Fitting a minibinder to a squalene cyclase C-terminal domain-containing protein

How can a small helical protein cover a patch of exposed hydrocarbon while satisfying the polar groups around it? The site here mixes leucines, alanines and aromatic rings with backbone groups and a few charges, so a binder must match both shape and chemistry. The target is a squalene cyclase C-terminal domain-containing protein from Eubacteriales, possibly just one domain of it, and the binder has 83 residues.

Target sequence: MFYHVALLQGVLNSATEKLLLDYYISRAEGIYYVYYKCLGKLPETFASKETSHYLAAVEALADYQQAREKLSFVANWLISNKNECGSWDLGTSVKDGVYFPLADSWRRKELRISDCTERISNLLQKIT

Starting binder: GREEAKETLKEMVKEMLEEGLDDPDAEIALLFAEALIEAGYSERVVKEYVKIAKDPEKYREKFKDKTIEEIKEYYRERIRELQ

Predicted complex (target, then binder):
């Protein structure tokens, strides 16, 4: 019960969509095979592999109409972690998996920052 | 009629989901399956949803190297094929 949860946007009435979002944001086990912790609790360290998996779970919910309301705490956290240059960096310890850009050179800081910034900017457009 | 067919499908789906899932996951899966039925999705789409809900480990291996957007695209196409 996890990957297909992202497919119900536009299908659910408002009350049912609210139940879906409240359930997955508060669920202690998170979203199976994506992120195994409660989405209501932000990762402790922004520049981390955990944040990349957390954002994948948030991305699974981001297309719902009420995501802007329910995920505003994530949007605020992302904005507060933007660097001075207006970009984001998830760090060198992000690995292949649920969400890891397979760009030629995550070893190159500039490309890593570009990929992270594109990902987070796209997410923010959906939840703000 | 059409409403009777929807209710028959809802009853079938409830039985299928209660057979193999723990209580909170079964309740949520049923809520979503009923939403698909009410929206007019075909029995084929609803049964595919139930199949995925009952055996998520099988689908984990299928998608372990895919991004969330790639998985969304796969299921959008799958639904078009089944509808």
């Amino acid at each position: 019960m996890f990957y297909h949860v992202a497919l119900l946007q536009g299908v659910l009435n408002s009350a049912t969509e609210k139940l879906l979002l409240d359930y997955y944001i508060s669920r202690a086990e998170g979203i199976y095979y994506v992120y195994y912790k409660c989405l209501g609790k932000l990762p402790e360290t922004f520049a981390s592999k955990e944040t990349s998996h957390y954002l994948a779970a948030v991305e699974a919910l981001a297309d719902y109409q009420q995501a802007r309301e329910k995920l505003s705490f994530v949007a605020n956290w992302l904005i507060s972690n933007k660097n001075e240059c207006g970009s984001w960096d998830l760090g060198t310890s992000v690995k292949d998996g649920v969400y890891f850009p397979l760009a030629d050179s995550w070893r190159r800081k500039e490309l890593r920052i570009s990929d992270c910034t594109e990902r987070i900017s796209n997410l923010l457009q959906k939840i703000t | 009629g059409r409403e009777e067919a929807k209710e028959t499908l809802k009853e079938m789906v409830k039985e299928m989901l209660e057979e193999g899932l723990d209580d909170p996951d079964a309740e949520i899966a049923l809520l979503f399956a009923e939403a698909l039925i009410e929206a007019g999705y075909s029995e084929r789409v609803v049964k595919e949803y139930v199949k995925i809900a009952k055996d998520p480990e099988k689908y984990r291996e299928k998608f372990k190297d895919k991004t969330i957007e790639e998985i969304k695209e796969y299921y959008r196409e799958r639904i078009r094929e089944l509808q």

None of these binders has been made or assayed, and every structure and binding effect is a computed prediction. All replacements are in the binder. Each mutant is built from the best design so far and compared with it.

Q: What does L36S+K72I do to the starting design?

A: It is predicted to weaken binding, and is set aside. Leu36, in the binder's second helix, lay against target Leu8 and Val11. Lys72, in the fifth, touched target Ala6 and Ala60, hydrogen-bonded to the Glu59 backbone and formed a salt bridge with Asp63. Serine offers little nonpolar surface and isoleucine cannot make those polar bonds. Either loss could matter, but the mutant has no reliable pose to inspect.

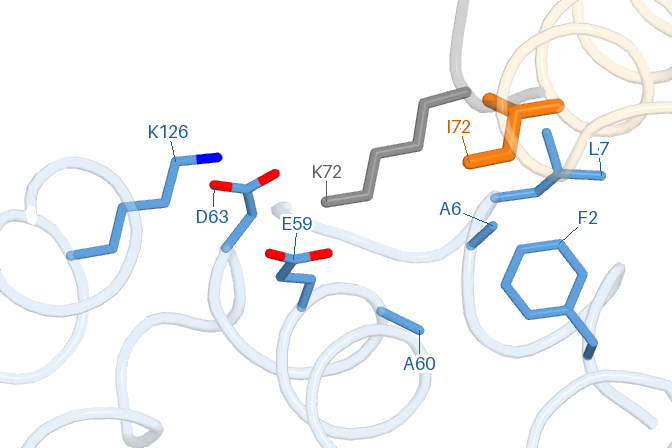
K72I near target Ala6, Glu59 and Asp63, with the old side chain gray, the new one orange and target residues blue. Here and below, any dashes link polar atoms that lie close in one sampled model; the text goes by what most predictions agree on, which may be fewer bonds.

Q: How does A35D+L36V, at neighboring positions in the second helix, fare?

A: Predicted binding is reduced, and the start is retained. Ala35 only grazed target Leu12, so aspartate would bring a charge to a greasy neighborhood. Valine stays nonpolar but has less reach than Leu36 toward target Leu8 and Val11. With the complex uncertain, both explanations are inferences.

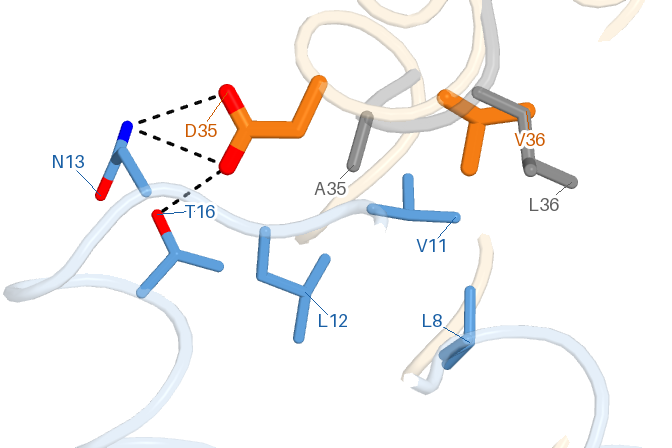
A35D+L36V beside target Leu8, Val11 and Leu12.

Q: What follows from D25G+I71L+K72L?

A: This mutant is predicted to weaken binding and is dropped. The binder's loop residue Asp25 brushed target Met1, Tyr23 and Arg27, while Ile71 rested on target Tyr3. Glycine loosens a loop, leucine reshapes position 71, and position 72 again loses its charge. No dependable placement emerges to separate these effects.

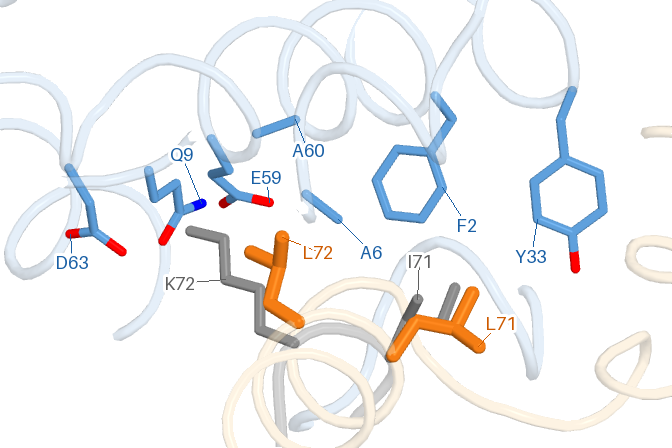
I71L+K72L with target Phe2, Ala6, Glu59 and Asp63.

Q: What is the effect of I28M+L36P+K66I?

A: Predicted binding falls, so the start still stands. Binder Ile28 leaned on target Tyr23, and Lys66, in a loop, hardly reached target Val98. Proline at 36 is a plausible cause, since it lacks the backbone NH that a helix needs and also removes the leucine covering target Leu8 and Val11. The model cannot settle on a pose, and the other replacements may contribute.

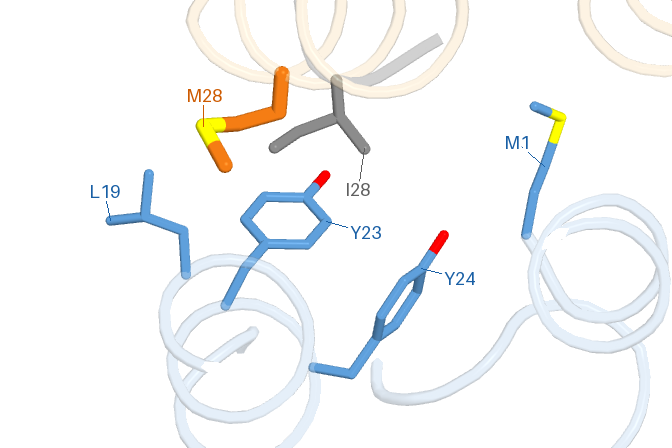
I28M near target Leu19, Tyr23 and Tyr24.

Q: What happens with F32L+D65L?

A: The pair is predicted to strengthen binding and becomes the best design so far. In the binder's second helix, Phe32 met target Leu8, Leu20 and Tyr24. Leu32 keeps the first two and trades Tyr24 for Leu12, suggesting that a branched chain nests well among these leucines. Loop residue Asp65 had no steady partner, whereas Leu65 lies against target Gly97. Either replacement, or both, could supply the gain.

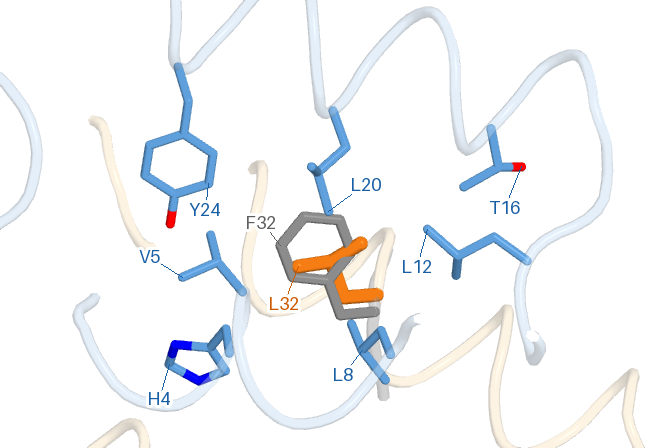
F32L among target Leu8, Leu12, Leu20 and Tyr24.

Q: How does Y49L+L65N+K66A compare with that design?

A: Predicted binding is reduced, and the mutant is discarded. In the binder's third helix, Leu49 touches target His4 just as tyrosine did. Asn65 gives up target Gly97 and merely skims Val98, as does Ala66. Binder Glu57 also loses its hydrogen bond to target Tyr33. These losses may account for the decline, so position 49 cannot be judged separately.

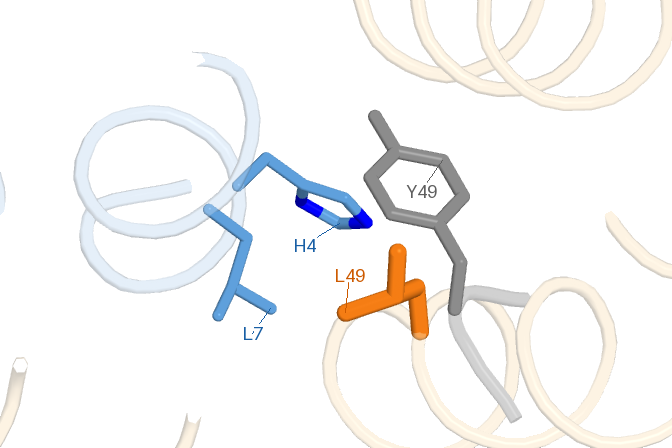
Y49L next to target His4 and Leu7.

Q: What does P24V+K72I+Y75I bring?

A: It is predicted to weaken binding greatly and is not kept. Binder Pro24 was a loop residue at the edge of target Tyr23, while Tyr75, in the fifth helix, covered target Tyr3 and Leu7. Isoleucine lacks that broad ring, and the polar bonds of Lys72 go too. Disturbing this helix twice may be why no credible complex is found.

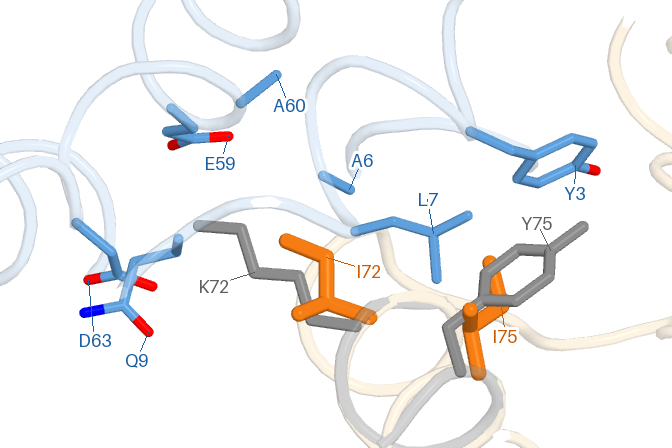
K72I+Y75I facing target Tyr3, Leu7, Glu59 and Asp63.

Q: Where does Y41R+I68P lead?

A: Predicted binding drops sharply, and neither replacement is carried forward. The binder's Tyr41 reached from a loop to target Val11, and Ile68, early in the fifth helix, sat on target Ala56, Glu59 and Ala60. Arginine retains a long chain that could cover a valine, whereas proline shortens the side chain and constrains the backbone. That makes proline the likelier cause, though the pose is too uncertain to tell.

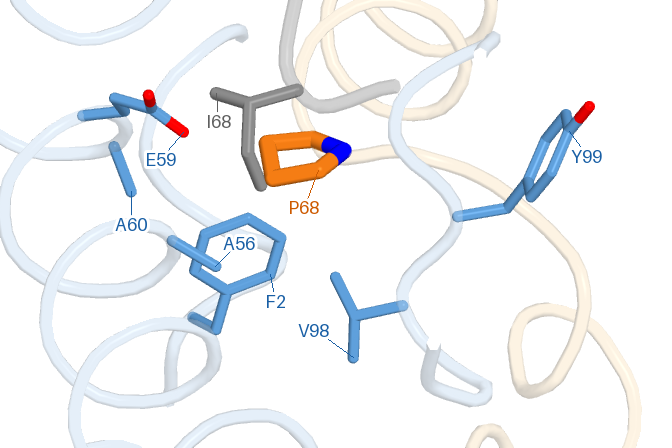
I68P near target Phe2, Ala56, Glu59 and Ala60.

Q: What about A29V+Y41E?

A: These replacements are predicted to weaken binding and are left behind. Ala29, in the binder's second helix, had no regular target contact, so valine might act by crowding the binder itself. Glutamate offers target Val11 less hydrocarbon than Tyr41 did and brings a charge close. No trustworthy structure is available to check either idea.

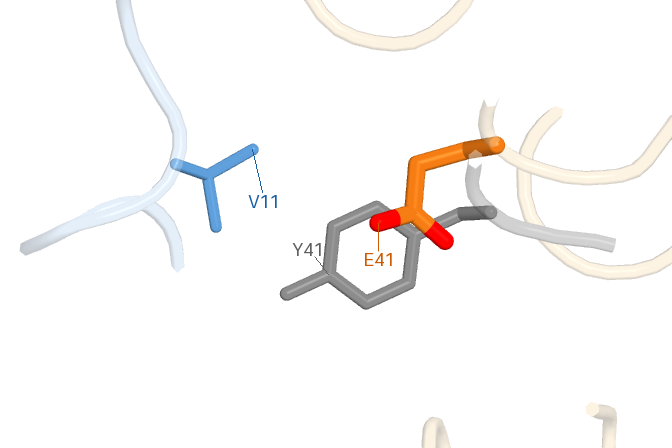
Y41E beside target Val11.

Q: How does L65K+K72L+R76K turn out?

A: Predicted binding is reduced, leaving the best design so far in place. Binder Lys65 loses target Gly97. Leu72 finds target Phe2 and Ala6 but forfeits the lysine's polar bonds, and Lys76 fails to keep the arginine's salt bridge to target Asp63. Hydrogen bonds from binder Glu57 and Tyr59 to target Tyr33 and Tyr3 also disappear, while binder Ile68 trades target Ala60 for Val34. The new nonpolar contacts apparently do not repay these losses.

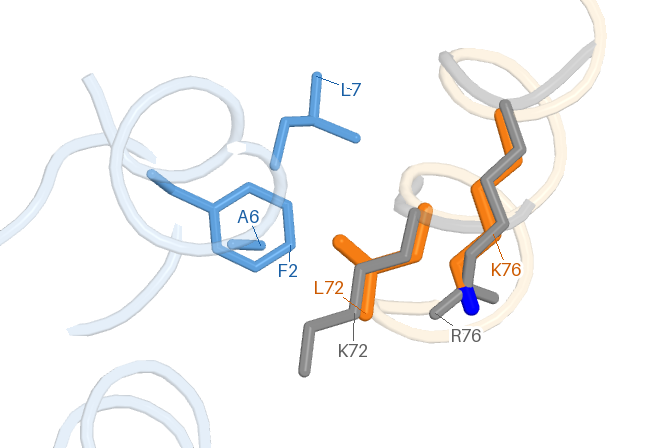
K72L+R76K with target Phe2, Ala6 and Leu7, the old binder laid onto the new pose.

Q: What comes of Y59M+K66A+Y75L?

A: Predicted binding is much reduced, and the mutant is dropped. Binder Tyr59, in the fourth helix, and Tyr75 both pressed against target Tyr3, with Tyr75 also covering Leu7. Lys66 was only marginally involved. Methionine and leucine are nonpolar but lack flat faces, so the loss of both rings may explain why the binder can no longer be placed with confidence.

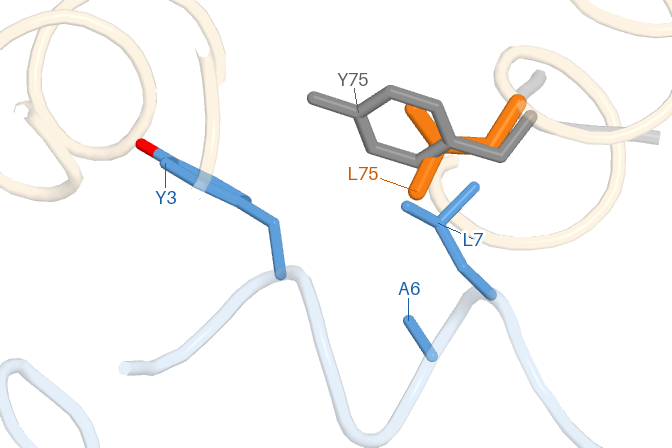
Y75L by target Tyr3, Ala6 and Leu7, the mutant laid onto the earlier design's pose.

Q: What does I28L+Y41R+Y49V do?

A: Predicted binding is greatly improved, and this becomes the best design so far. Binder Leu28 adds target Tyr24 to the existing Tyr23 contact, and Arg41 still covers target Val11. Val49 keeps target His4, gains a backbone hydrogen bond with it and reaches Leu8. The binder's Asp23 and Asp25 now engage target Met1, and Pro24 meets target Tyr32.

Some contacts go, including those of binder Leu36 with target Leu8 and binder Ile68 with target Ala60. Such scattered changes suggest that the binder reseats, perhaps helped by the smaller residue at 49, although no replacement is isolated.

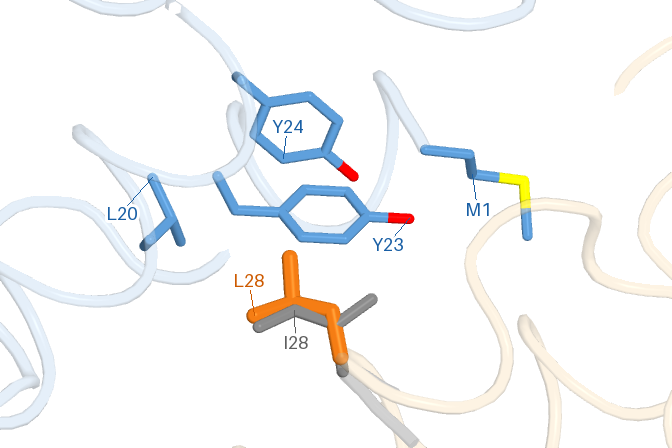
I28L with target Met1, Leu20, Tyr23 and Tyr24.

Q: How does this design respond to E48D+I52Y+I79W?

A: The trio is predicted to weaken binding severely and is not adopted. In the binder's third helix, Glu48 lay along target Leu7 and Ile52 fitted against Met1, Tyr3 and His4. Binder Ile79 covered target Leu7 and Val11. Aspartate shortens one contact, while two large rings probably overfill spaces suited to isoleucine. The resulting arrangement is unresolved.

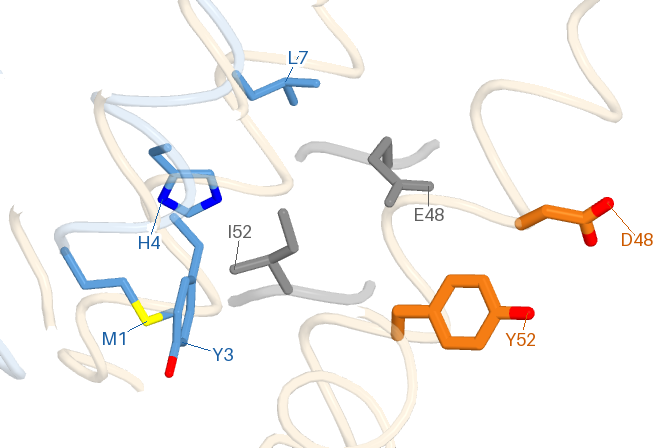
E48D+I52Y near target Met1, Tyr3, His4 and Leu7, the mutant laid onto the earlier design's pose.

Q: What is the result of L32A+R41Y?

A: There is a large fall in predicted binding, so Leu32 and Arg41 stay. Binder Ala32 keeps target Leu8 but cannot reach Leu12 or Leu20. Tyr41 touches target Val11 as arginine did, which points to an underfilled space at 32 as the likelier cause. Binder Asp25 and Arg60 also lose hydrogen bonds to target Tyr24 and Tyr3, and binder Glu69 approaches the like-charged target Asp63.

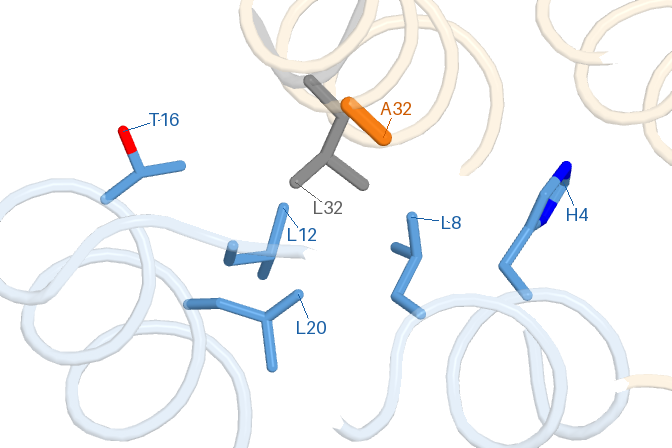
L32A amid target Leu8, Leu12 and Leu20.

Q: How does R41N+E57R+I68N perform?

A: Predicted binding is far lower, and the mutant is set aside. Binder Ile68 had been nestled against target Phe2, Val98 and Tyr99, with a backbone hydrogen bond to Val98. Polar asparagine seems ill suited both there and at 41, beside target Val11. Arginine at 57 removes the carboxylate that hydrogen-bonded to target Tyr33. Lacking a firm pose, the model cannot apportion the loss.

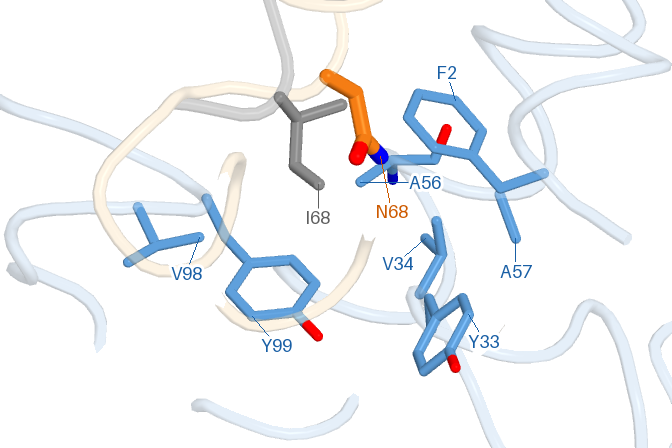
I68N near target Phe2, Val98 and Tyr99, the mutant laid onto the earlier design's pose.

Q: What does L36D+Y75F+R76A produce?

A: It is predicted to weaken binding substantially and is not kept. Binder Leu36 now only skirted target Leu8, Val11 and Leu12, but aspartate would put a charge beside them. Phe75 preserves the ring that covered target Tyr3, Ala6 and Leu7 while dropping its hydroxyl. Ala76 cannot bridge to target Asp63. No convincing complex forms, and any of the three may contribute.

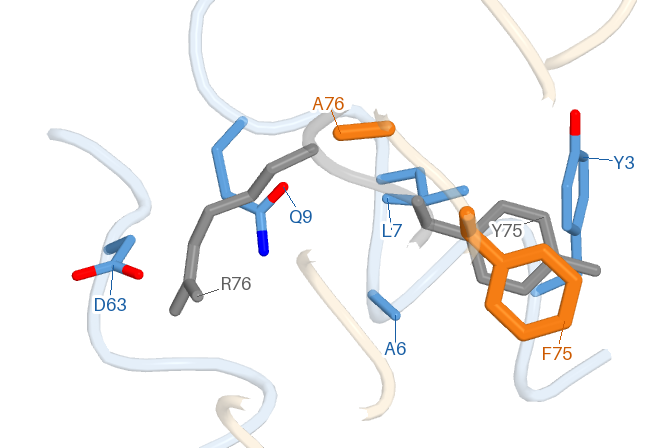
Y75F+R76A with target Tyr3, Ala6, Leu7 and Asp63.

The best design overall is I28L+F32L+Y41R+Y49V+D65L. Its interface is confidently modelled, and its predicted binding is greatly improved over the start.

Final binder: GREEAKETLKEMVKEMLEEGLDDPDAELALLLAEALIEAGRSERVVKEVVKIAKDPEKYREKFKLKTIEEIKEYYRERIRELQ

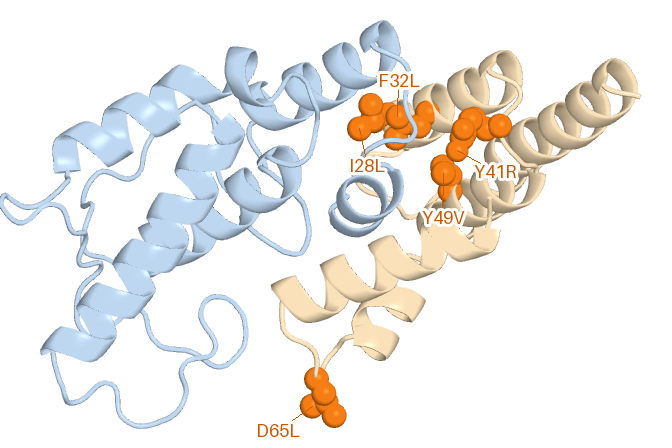
The whole final complex, with the target pale blue, the binder pale orange and the side chains that differ from the start as orange spheres.

What, then, does this target want? Because replacements came in groups, the preferences are inferred. The predictions favor medium-sized nonpolar side chains on the binder: Leu32 among target Leu8, Leu12 and Leu20, Leu28 against Tyr23 and Tyr24, Val49 and Ile52 around His4, Ile68 against Phe2, Val98 and Tyr99, and Ile79 over Leu7 and Val11. They favor the rings of binder Tyr59 and Tyr75 beside target Tyr3, and arginine or tyrosine at 41 to cover target Val11.

Around this core, the models favor binder Asp25 paired with target Arg27 and the nearby tyrosines, Glu57 with target Tyr33, and Arg76 with target Asp63. Binder Leu36 and Lys72 are worth keeping, as every mutant replacing either has lower predicted binding. The predictions argue against alanine at 32, bulky rings at 52 and 79, proline at 36 or 68, and short polar or acidic side chains facing the target's leucines and Val11.